Researcher: How does the starting nanobody sit on its target, a kinase domain-containing protein from Helotiales?

The target sequence, possibly a single domain: MSYNVYLIDRFGLPRNHHIIFVETHENGNGTGFVYQVTGSTQTGMEHEHKSTQRPEDSASFAGLKKFLGTVSHENYSSVASVVDGIPPPKKQFDGPRRIAPKEPVRRCQEWTQEAIEALMERGVLDTSAEEIISA

The starting design: AVQLQASGGGFVQPGGSLRLSCAASGFRFSAGNMGWFRQAPGKEREFVSSISWLLDITNYADSVKGRFTISRDNSKNTVYLQMNSLRAEDTATYYCAKSRFIGGKREWIYWGQGTQVTVSS

Co-folded model of the target and the binder:
């Protein structure tokens, strides 16, 4: 028994915001749990995970719901601990000024990819079902 | 074992173009960002460009932005660097690399042999 896992985007500036969505159906068909970072590069970002409605029903849904793979019921409890092990983006701007101008800017999209990589590396996220979608 | 084979270097006049290729083999997942670095004689190796494995999110060094374009063909496990408007300061050995995210940090772990780009009038 496993849950489908998706990458979801939501409107944001300068780039759309990305979240990891685990479709658990816990609050109805198509509902589940999200794992993300919230905040800004002005103040620093923090980990957040919470239950949510269907992503496509949110007013901020930007149109991306990309299947990533599955997580087993046995591994589901590990999702939070794995993604929380990935440091959230720090404060990187003081007004218009870069704090460390020689370093690349690291925002929620970068964190989200790192978190997905960690889930795959730990075997928590199983991507073998990806082939079913891309026939 | 992960292997990266860079090719496509050569001699070119200023203002010219070259396209580098990096064929990857020996890994089970496509996960991990791919990137290009370069090193001129007597200088430190520097970042040129990267592309994410998931959504083709690209990054460029300021010195090449607008002139270089990174792209990927997942069906061929190959990453490309299109270099336009080449300048003498672009002369270097170009290396492709693959990263992993380990211990909360992205590290560029796998490196190709490199391909020489020489821009000379």
């Amino acid at each position: 028994m496993s849950y489908n896992v998706y990458l979801i985007d939501r409107f944001g500036l300068p780039r759309n915001h990305h979240i990891i969505f685990v479709e658990t159906h816990e609050n109805g068909n198509g509902t589940g749990f999200v794992y993300q970072v919230t905040g800004s590069t002005q103040t620093g970002m923090e980990h957040e995970h919470k239950s949510t409605q269907r992503p496509e029903d949110s007013a901020s849904f930007a149109g991306l719901k990309k299947f990533l793979g599955t997580v087993s019921h046995e591994n589901y409890s590990s999702v939070a601990s794995v993604v929380d092990g990935i440091p959230p983006p720090k404060k990187q701007f003081d007004g218009p000024r870069r704090i460390a101008p020689k370093e690349p800017v690291r925002r929620c999209q970068e964190w989200t990819q790192e978190a997905i990589e960690a889930l795959m590396e730990r075997g928590v996220l199983d991507t073998s079902a990806e082939e079913i979608i891309s026939a | 074992a992960v292997q990266l084979q860079a090719s496509g270097g050569g001699f070119v006049q200023p203002g010219g173009s070259l396209r580098l290729s990096c064929a990857a083999s020996g890994f089970r997942f496509s996960a991990g960002n791919m990137g290009w670095f370069r090193q001129a004689p007597g200088k430190e190796r520097e970042f040129v460009s990267s592309i994410s494995w998931l959504l083709d999110i690209t990054n460029y060094a300021d010195s090449v932005k607008g002139r270089f374009t990174i792209s990927r063909d997942n069906s061929k496990n190959t990453v490309y660097l299109q270099m336009n408007s080449l300048r003498a300061e672009d002369t270097a050995t170009y290396y492709c690399a693959k990263s992993r995210f380990i211990g909360g940090k992205r590290e560029w772990i796998y490196w190709g042999q490199g391909t020489q780009v020489t821009v000379s009038s």

Modeller: In CDR2, Trp53 lies against the target's helical Ile116, Glu117 and Met120, Ser52 hydrogen-bonds to target Gln113, and Leu54 and Leu55 cover a patch around target Leu7. CDR1's Ala31 touches target Met120. In CDR3, Phe101 rests on target Ile86 and Glu114, while Arg100 and Arg106 form salt bridges with target Glu121 and Glu117, respectively.

Numbering runs sequentially along each chain, without an antibody scheme. All structures and outcomes here are computed predictions, unconfirmed by experiment.

Researcher: What happens on changing the binder's arginine 100 to lysine?

Modeller: It ranks about the same, so the starting design remains the running best. Lysine keeps the charge but loses the salt bridge to target Glu121, which suggests that this bridge contributes little.

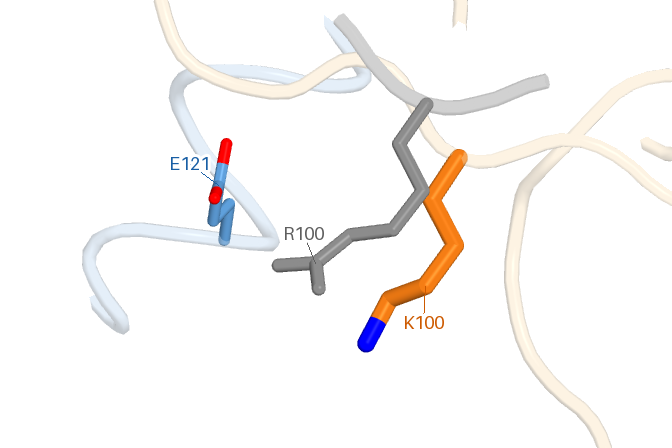
Arginine 100 to lysine near target Glu121, with the old side chain gray, the new one orange and the target residue blue. In every panel, a dashed line is a polar contact in that particular model; the description keeps to bonds found in a majority of the models.

Researcher: And serine 52 to asparagine with arginine 106 to glycine?

Modeller: Predicted affinity decreases, and neither is kept. The original residues bond to target Gln113 and Glu117, whereas the variant cannot be placed reliably. Removing a positive charge beside an acidic helix may hurt, but the two effects are inseparable here.

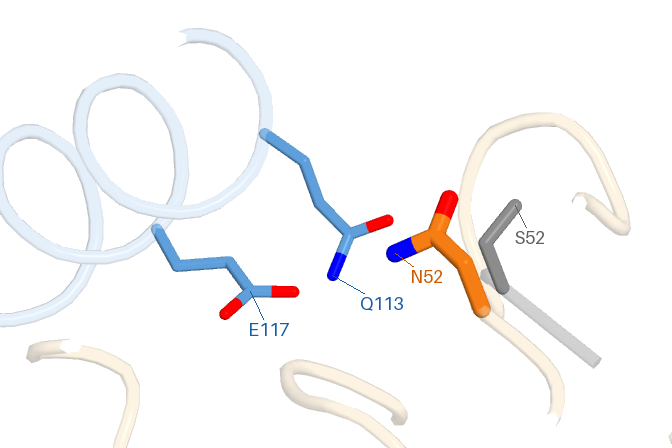
Serine 52 to asparagine, with target Gln113 and Glu117.

Researcher: What about leucine 54 to arginine plus leucine 55 to serine?

Modeller: The pair scores below the running best and is dropped. Between them, the leucines cover target Leu7, His18, Leu64 and Lys66. The variant's pose is uncertain, but charged and small polar side chains probably suit this partly greasy patch poorly.

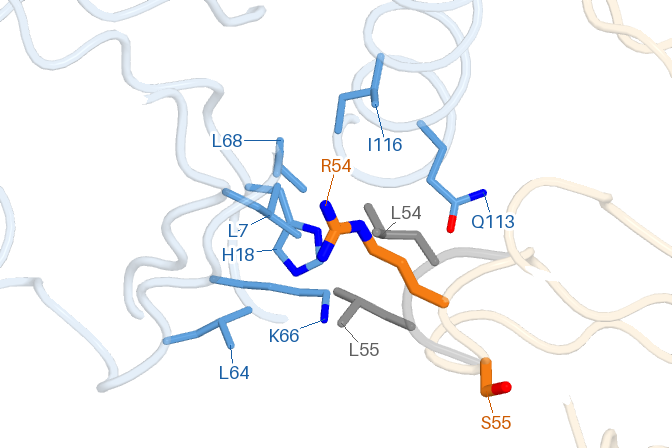
Leucine 54 to arginine and leucine 55 to serine, overlaid on the earlier pose near target Leu7, His18, Leu64 and Lys66.

Researcher: How does leucine 55 to lysine fare alone?

Modeller: Computed binding goes down, so leucine stays. No dependable pose emerges, though the likely cost is putting a charge where leucine meets the target's hydrophobic Leu7 and Leu64, near its positive Lys66.

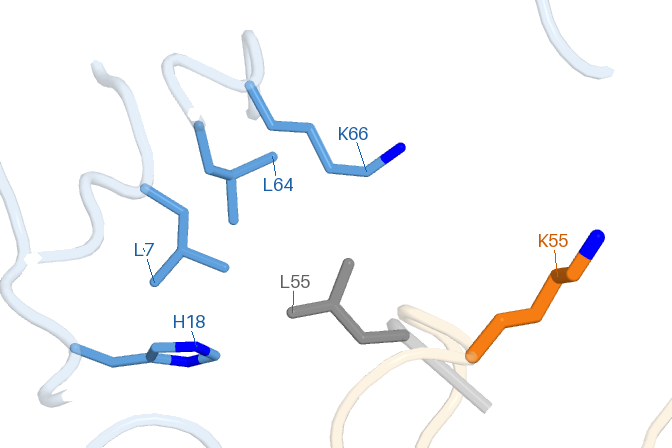
Leucine 55 to lysine, with target Leu7, His18, Leu64 and Lys66.

Researcher: Phenylalanine 29 to leucine, together with arginine 106 to glycine?

Modeller: This step ranks lower and is set aside. Phe29 only grazes target Thr127, while Arg106 pairs with target Glu117. The variant has no trustworthy placement. Another setback involving Gly106 points toward the missing salt bridge, without isolating it.

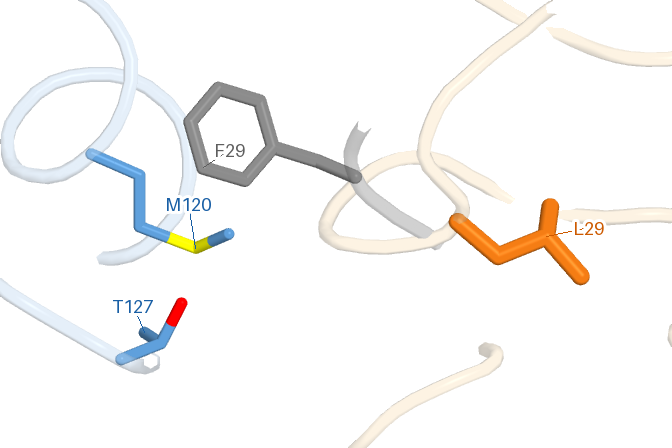
Phenylalanine 29 to leucine, with target Met120 and Thr127.

Researcher: What does isoleucine 57 to lysine do?

Modeller: Predicted affinity is essentially unchanged, and isoleucine stays. It lightly touches target Arg15, Gln109, Glu110 and Gln113. Lysine gains a salt bridge to Glu110 but approaches the positive Arg15, so attraction and repulsion may cancel. Binder Ala31 also leaves target Met120.

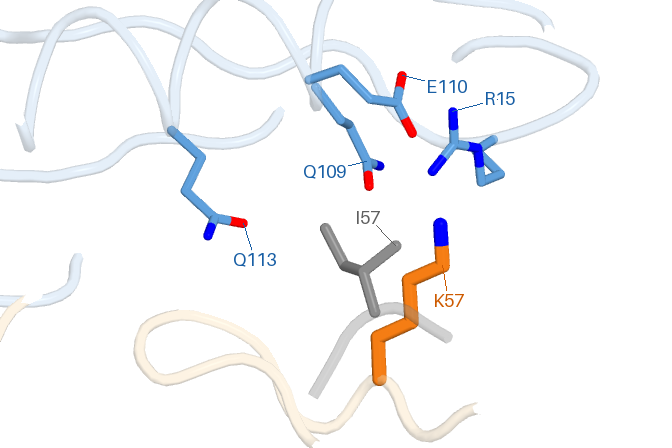
Isoleucine 57 to lysine, with target Arg15, Gln109, Glu110 and Gln113.

Researcher: And serine 52 to glutamine?

Modeller: It scores level with the running best and is not adopted. Glutamine preserves the hydrogen bond to target Gln113 and adds packing there. A longer side chain apparently fits, without evident benefit.

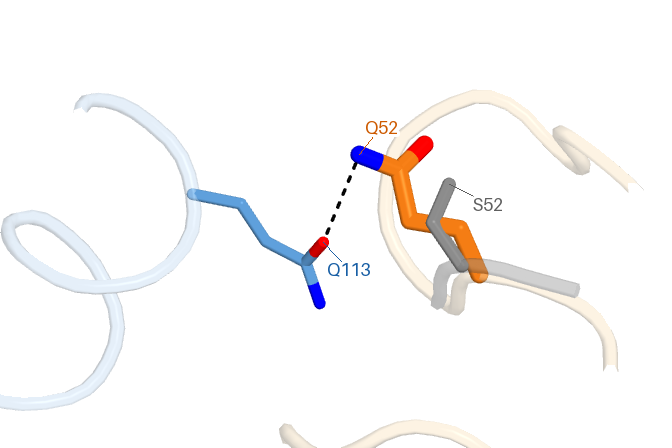
Serine 52 to glutamine, with target Gln113.

Researcher: What follows from asparagine 33 to proline with arginine 100 to glycine?

Modeller: Predicted affinity decreases, so both are discarded. Asn33 skims target Gln113 and Glu117, Arg100 pairs with target Glu121, and the variant's placement is unresolved. Since that bridge seemed dispensable earlier, rigid proline or flexible glycine may instead be disturbing the loops.

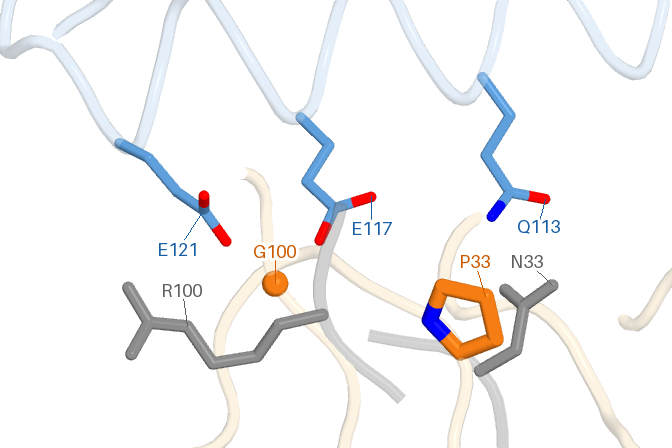
Asparagine 33 to proline and arginine 100 to glycine, with target Gln113, Glu117 and Glu121.

Researcher: Glycine 32 to isoleucine, alongside serine 52 to alanine?

Modeller: The ranking holds steady, and the starting design stays. Position 32 loses a faint touch on target Glu117, and alanine gives up the hydrogen bond to target Gln113. Binder Asn59 gains contact with target Pro104, so the losses may be minor or offset.

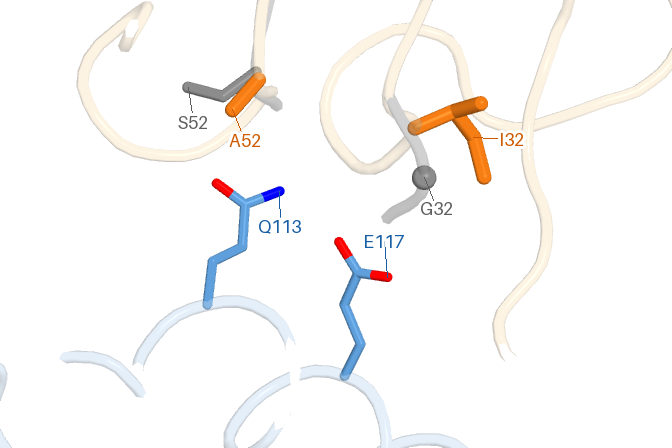
Glycine 32 to isoleucine and serine 52 to alanine, with target Gln113 and Glu117.

Researcher: How about tryptophan 53 to leucine and lysine 105 to arginine?

Modeller: Computed binding goes up, making this the running best. Tryptophan's contacts with target Ile116, Glu117 and Met120 disappear, and neither new residue consistently touches the target. The pose shifts: binder Leu54 trades target Leu7 and Lys66 for Ile116, Leu55 gains target Gln113, and Asn59 hydrogen-bonds to target Glu110. Removing the bulky ring may let CDR2 settle differently, although neither substitution is isolated.

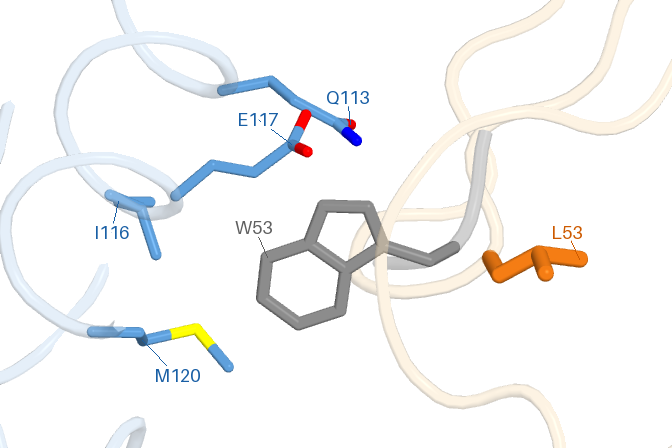
Tryptophan 53 to leucine, with target Gln113, Ile116, Glu117 and Met120.

Researcher: From there, phenylalanine 101 to tyrosine?

Modeller: That ranks lower and is not kept. The ring still meets target Glu114 and Glu117, but the pose moves and contact with target Ile86 goes. The added hydroxyl may be awkward beside that hydrophobic residue.

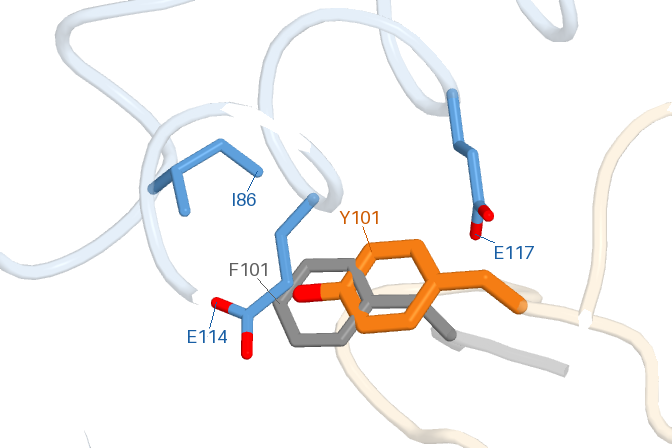
Phenylalanine 101 to tyrosine, with target Ile86, Glu114 and Glu117.

Researcher: And serine 52 to tyrosine with phenylalanine 101 to leucine?

Modeller: This pair scores above the running best and replaces it. Where serine bonded to target Gln113, tyrosine spreads over Glu110, Gln113 and Glu114, hydrogen-bonding to Glu114. Leu101 exchanges target Ile86 for Ala118, and binder Ile57 settles against target Glu110. Tyrosine's broad ring and polar tip plausibly suit this helix, though leucine may contribute too.

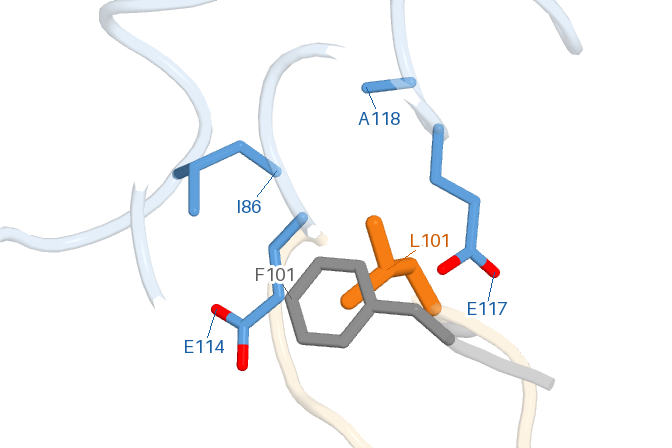
Phenylalanine 101 to leucine, with target Ile86, Glu114, Glu117 and Ala118.

Researcher: What of leucine 54 to glutamine plus leucine 55 to tyrosine?

Modeller: Predicted affinity decreases sharply, so the leucines remain. Gln54 presses on target Met120, which leucine only brushed. Tyr55 reaches target Lys66 and Leu68 but loses Leu7 and the backbone hydrogen bond to Gln113. Binder Ile57 also loses its packing against target Gln109 and Glu110. This stretch seems to fit best with compact hydrophobic side chains.

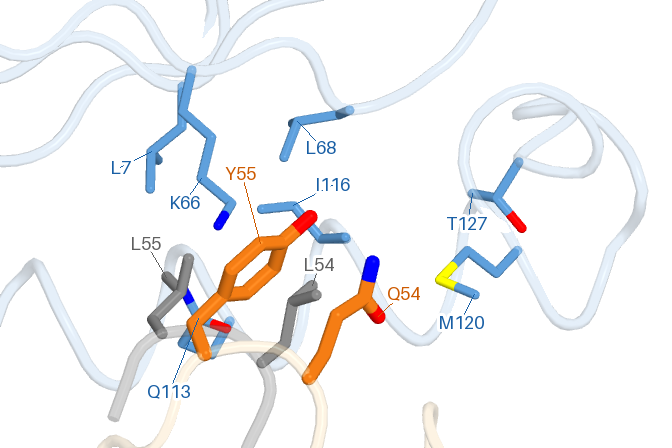
Leucine 54 to glutamine and leucine 55 to tyrosine, with target Leu7, Lys66, Leu68, Gln113 and Met120.

Researcher: Serine 30 to phenylalanine, with aspartate 56 to glycine?

Modeller: The design ranks higher, and both carry forward. Unlike serine, Phe30 reaches target Met120 and Thr127. Binder Leu54 and Leu55 gain packing on target Gln113 and Lys66, respectively. Position 56 has no stable contact either way. Covering methionine may help, as may a more flexible CDR2.

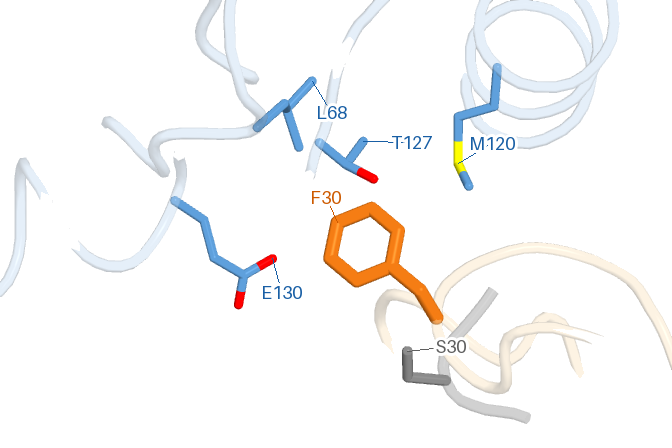
Serine 30 to phenylalanine, with target Leu68, Met120, Thr127 and Glu130.

Researcher: What comes of tyrosine 52 to serine and leucine 101 to phenylalanine?

Modeller: Computed binding goes down steeply, and the reversal is dropped. Phe101 regains target Ile86, but Ser52 offers only a hydrogen bond to target Gln113 in place of tyrosine's broad coverage. The pose shifts, costing binder Leu54 and Leu55 their new packing and Arg28 a hydrogen bond to target Thr127. This supports Tyr52 and Leu101 as a pair.

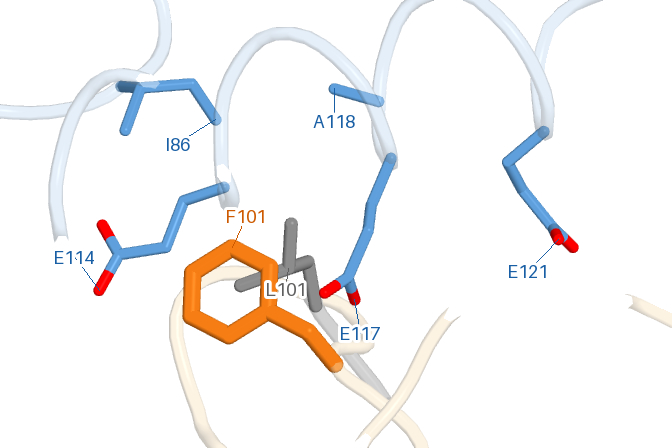
Leucine 101 to phenylalanine, with target Ile86, Glu114, Glu117 and Ala118.

Researcher: And tyrosine 52 to asparagine with arginine 106 to isoleucine?

Modeller: It scores far below the running best, which stands. The step removes both the ring lying along the helix and the charge bridging to target Glu114 and Glu117. Either loss could matter, and no reliable pose shows what the replacements do.

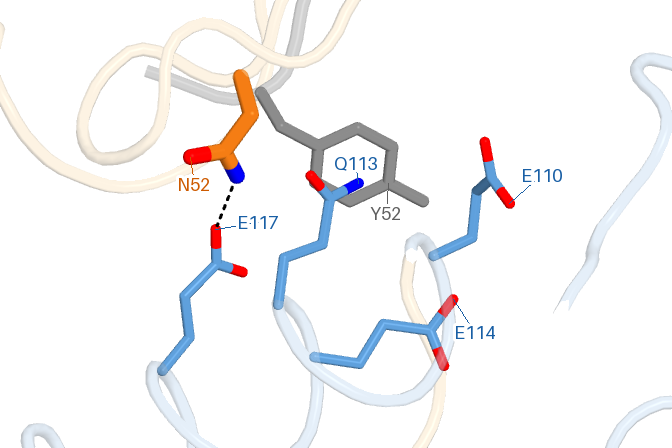
Tyrosine 52 to asparagine, with target Glu110, Gln113, Glu114 and Glu117.

Researcher: Tyrosine 52 to serine, this time with arginine 100 to lysine?

Modeller: That ranks far lower and is discarded. Serine touches target Gln113 but loses Glu110 and Glu114, while lysine sheds only arginine's faint contacts. Binder Arg28 and Phe30 leave target Thr127, although Phe29 gains target Met120. Since Lys100 alone was neutral in the starting design, losing tyrosine is the likelier cause.

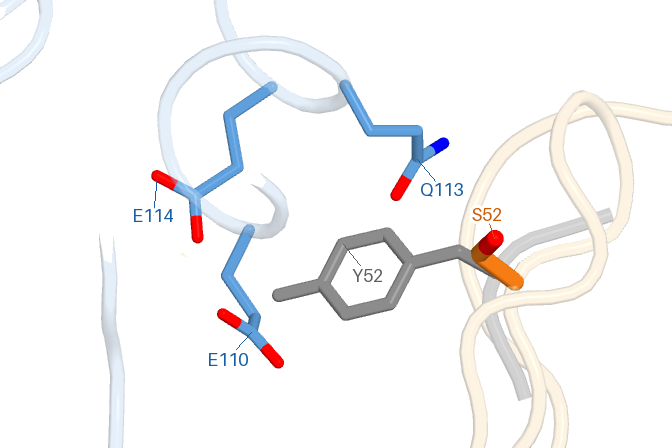
Tyrosine 52 to serine, with target Glu110, Gln113 and Glu114.

Researcher: What does phenylalanine 30 to tryptophan do?

Modeller: Predicted affinity increases, and the substitution is kept. The larger ring retains target Met120 and swaps Thr127 for Glu117 and Ala129. As the pose shifts, binder Arg28 moves from target Thr127 to a salt bridge with Glu121, and the binder's Gly32 backbone hydrogen-bonds to target Gln113 and Glu117. These gains apparently outweigh some packing lost by binder Leu55 and Ile57.

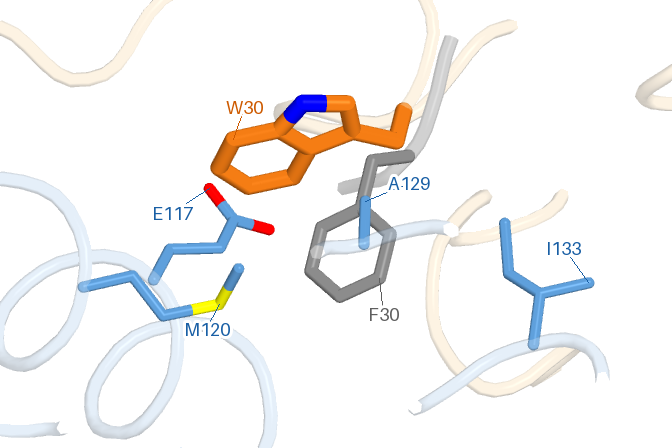
Phenylalanine 30 to tryptophan, with the old binder overlaid on the new pose near target Glu117, Met120, Ala129 and Ile133.

Researcher: Which design is best overall?

Modeller: This one, which ranks far higher than the start and has a confidently predicted interface. Its new residues are Trp30, Tyr52, Leu53, Gly56, Leu101 and Arg105.

Its sequence: AVQLQASGGGFVQPGGSLRLSCAASGFRFWAGNMGWFRQAPGKEREFVSSIYLLLGITNYADSVKGRFTISRDNSKNTVYLQMNSLRAEDTATYYCAKSRLIGGRREWIYWGQGTQVTVSS

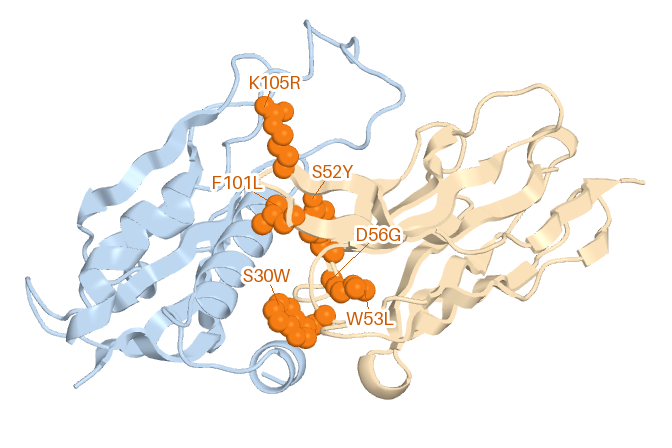
The final complex, with the target pale blue, the binder pale orange and side chains that differ from the start as orange spheres.

Researcher: So what does this target want from a binder?

Modeller: The predictions favor covering its acidic helix, from Gln109 to Glu121, and the hydrophobic patches alongside. That means a large aromatic at binder position 30 over target Met120, and tyrosine at 52, lying along the helix and bonding to target Glu114.

Compact hydrophobic residues suit the flanks: Leu54 against target Ile116, Ala129 and Ile132, Leu55 against target Leu7, and Leu101 against target Ile86. Arg106 matches target Glu114 and Glu117, and Arg28 matches target Glu121. Backbone hydrogen bonds from binder positions 32, 54 and 55 converge on target Gln113. Several preferences, including Tyr52 and Arg106, rest on paired substitutions.

The predictions argue against polar or charged replacements for the leucine pair at 54 and 55, tyrosine at 101, shrinking Tyr52 and removing the charge at 106. They also caution against judging by contacts alone: a new salt bridge at 57 brings no gain, and the well-packed Trp53 appears replaceable.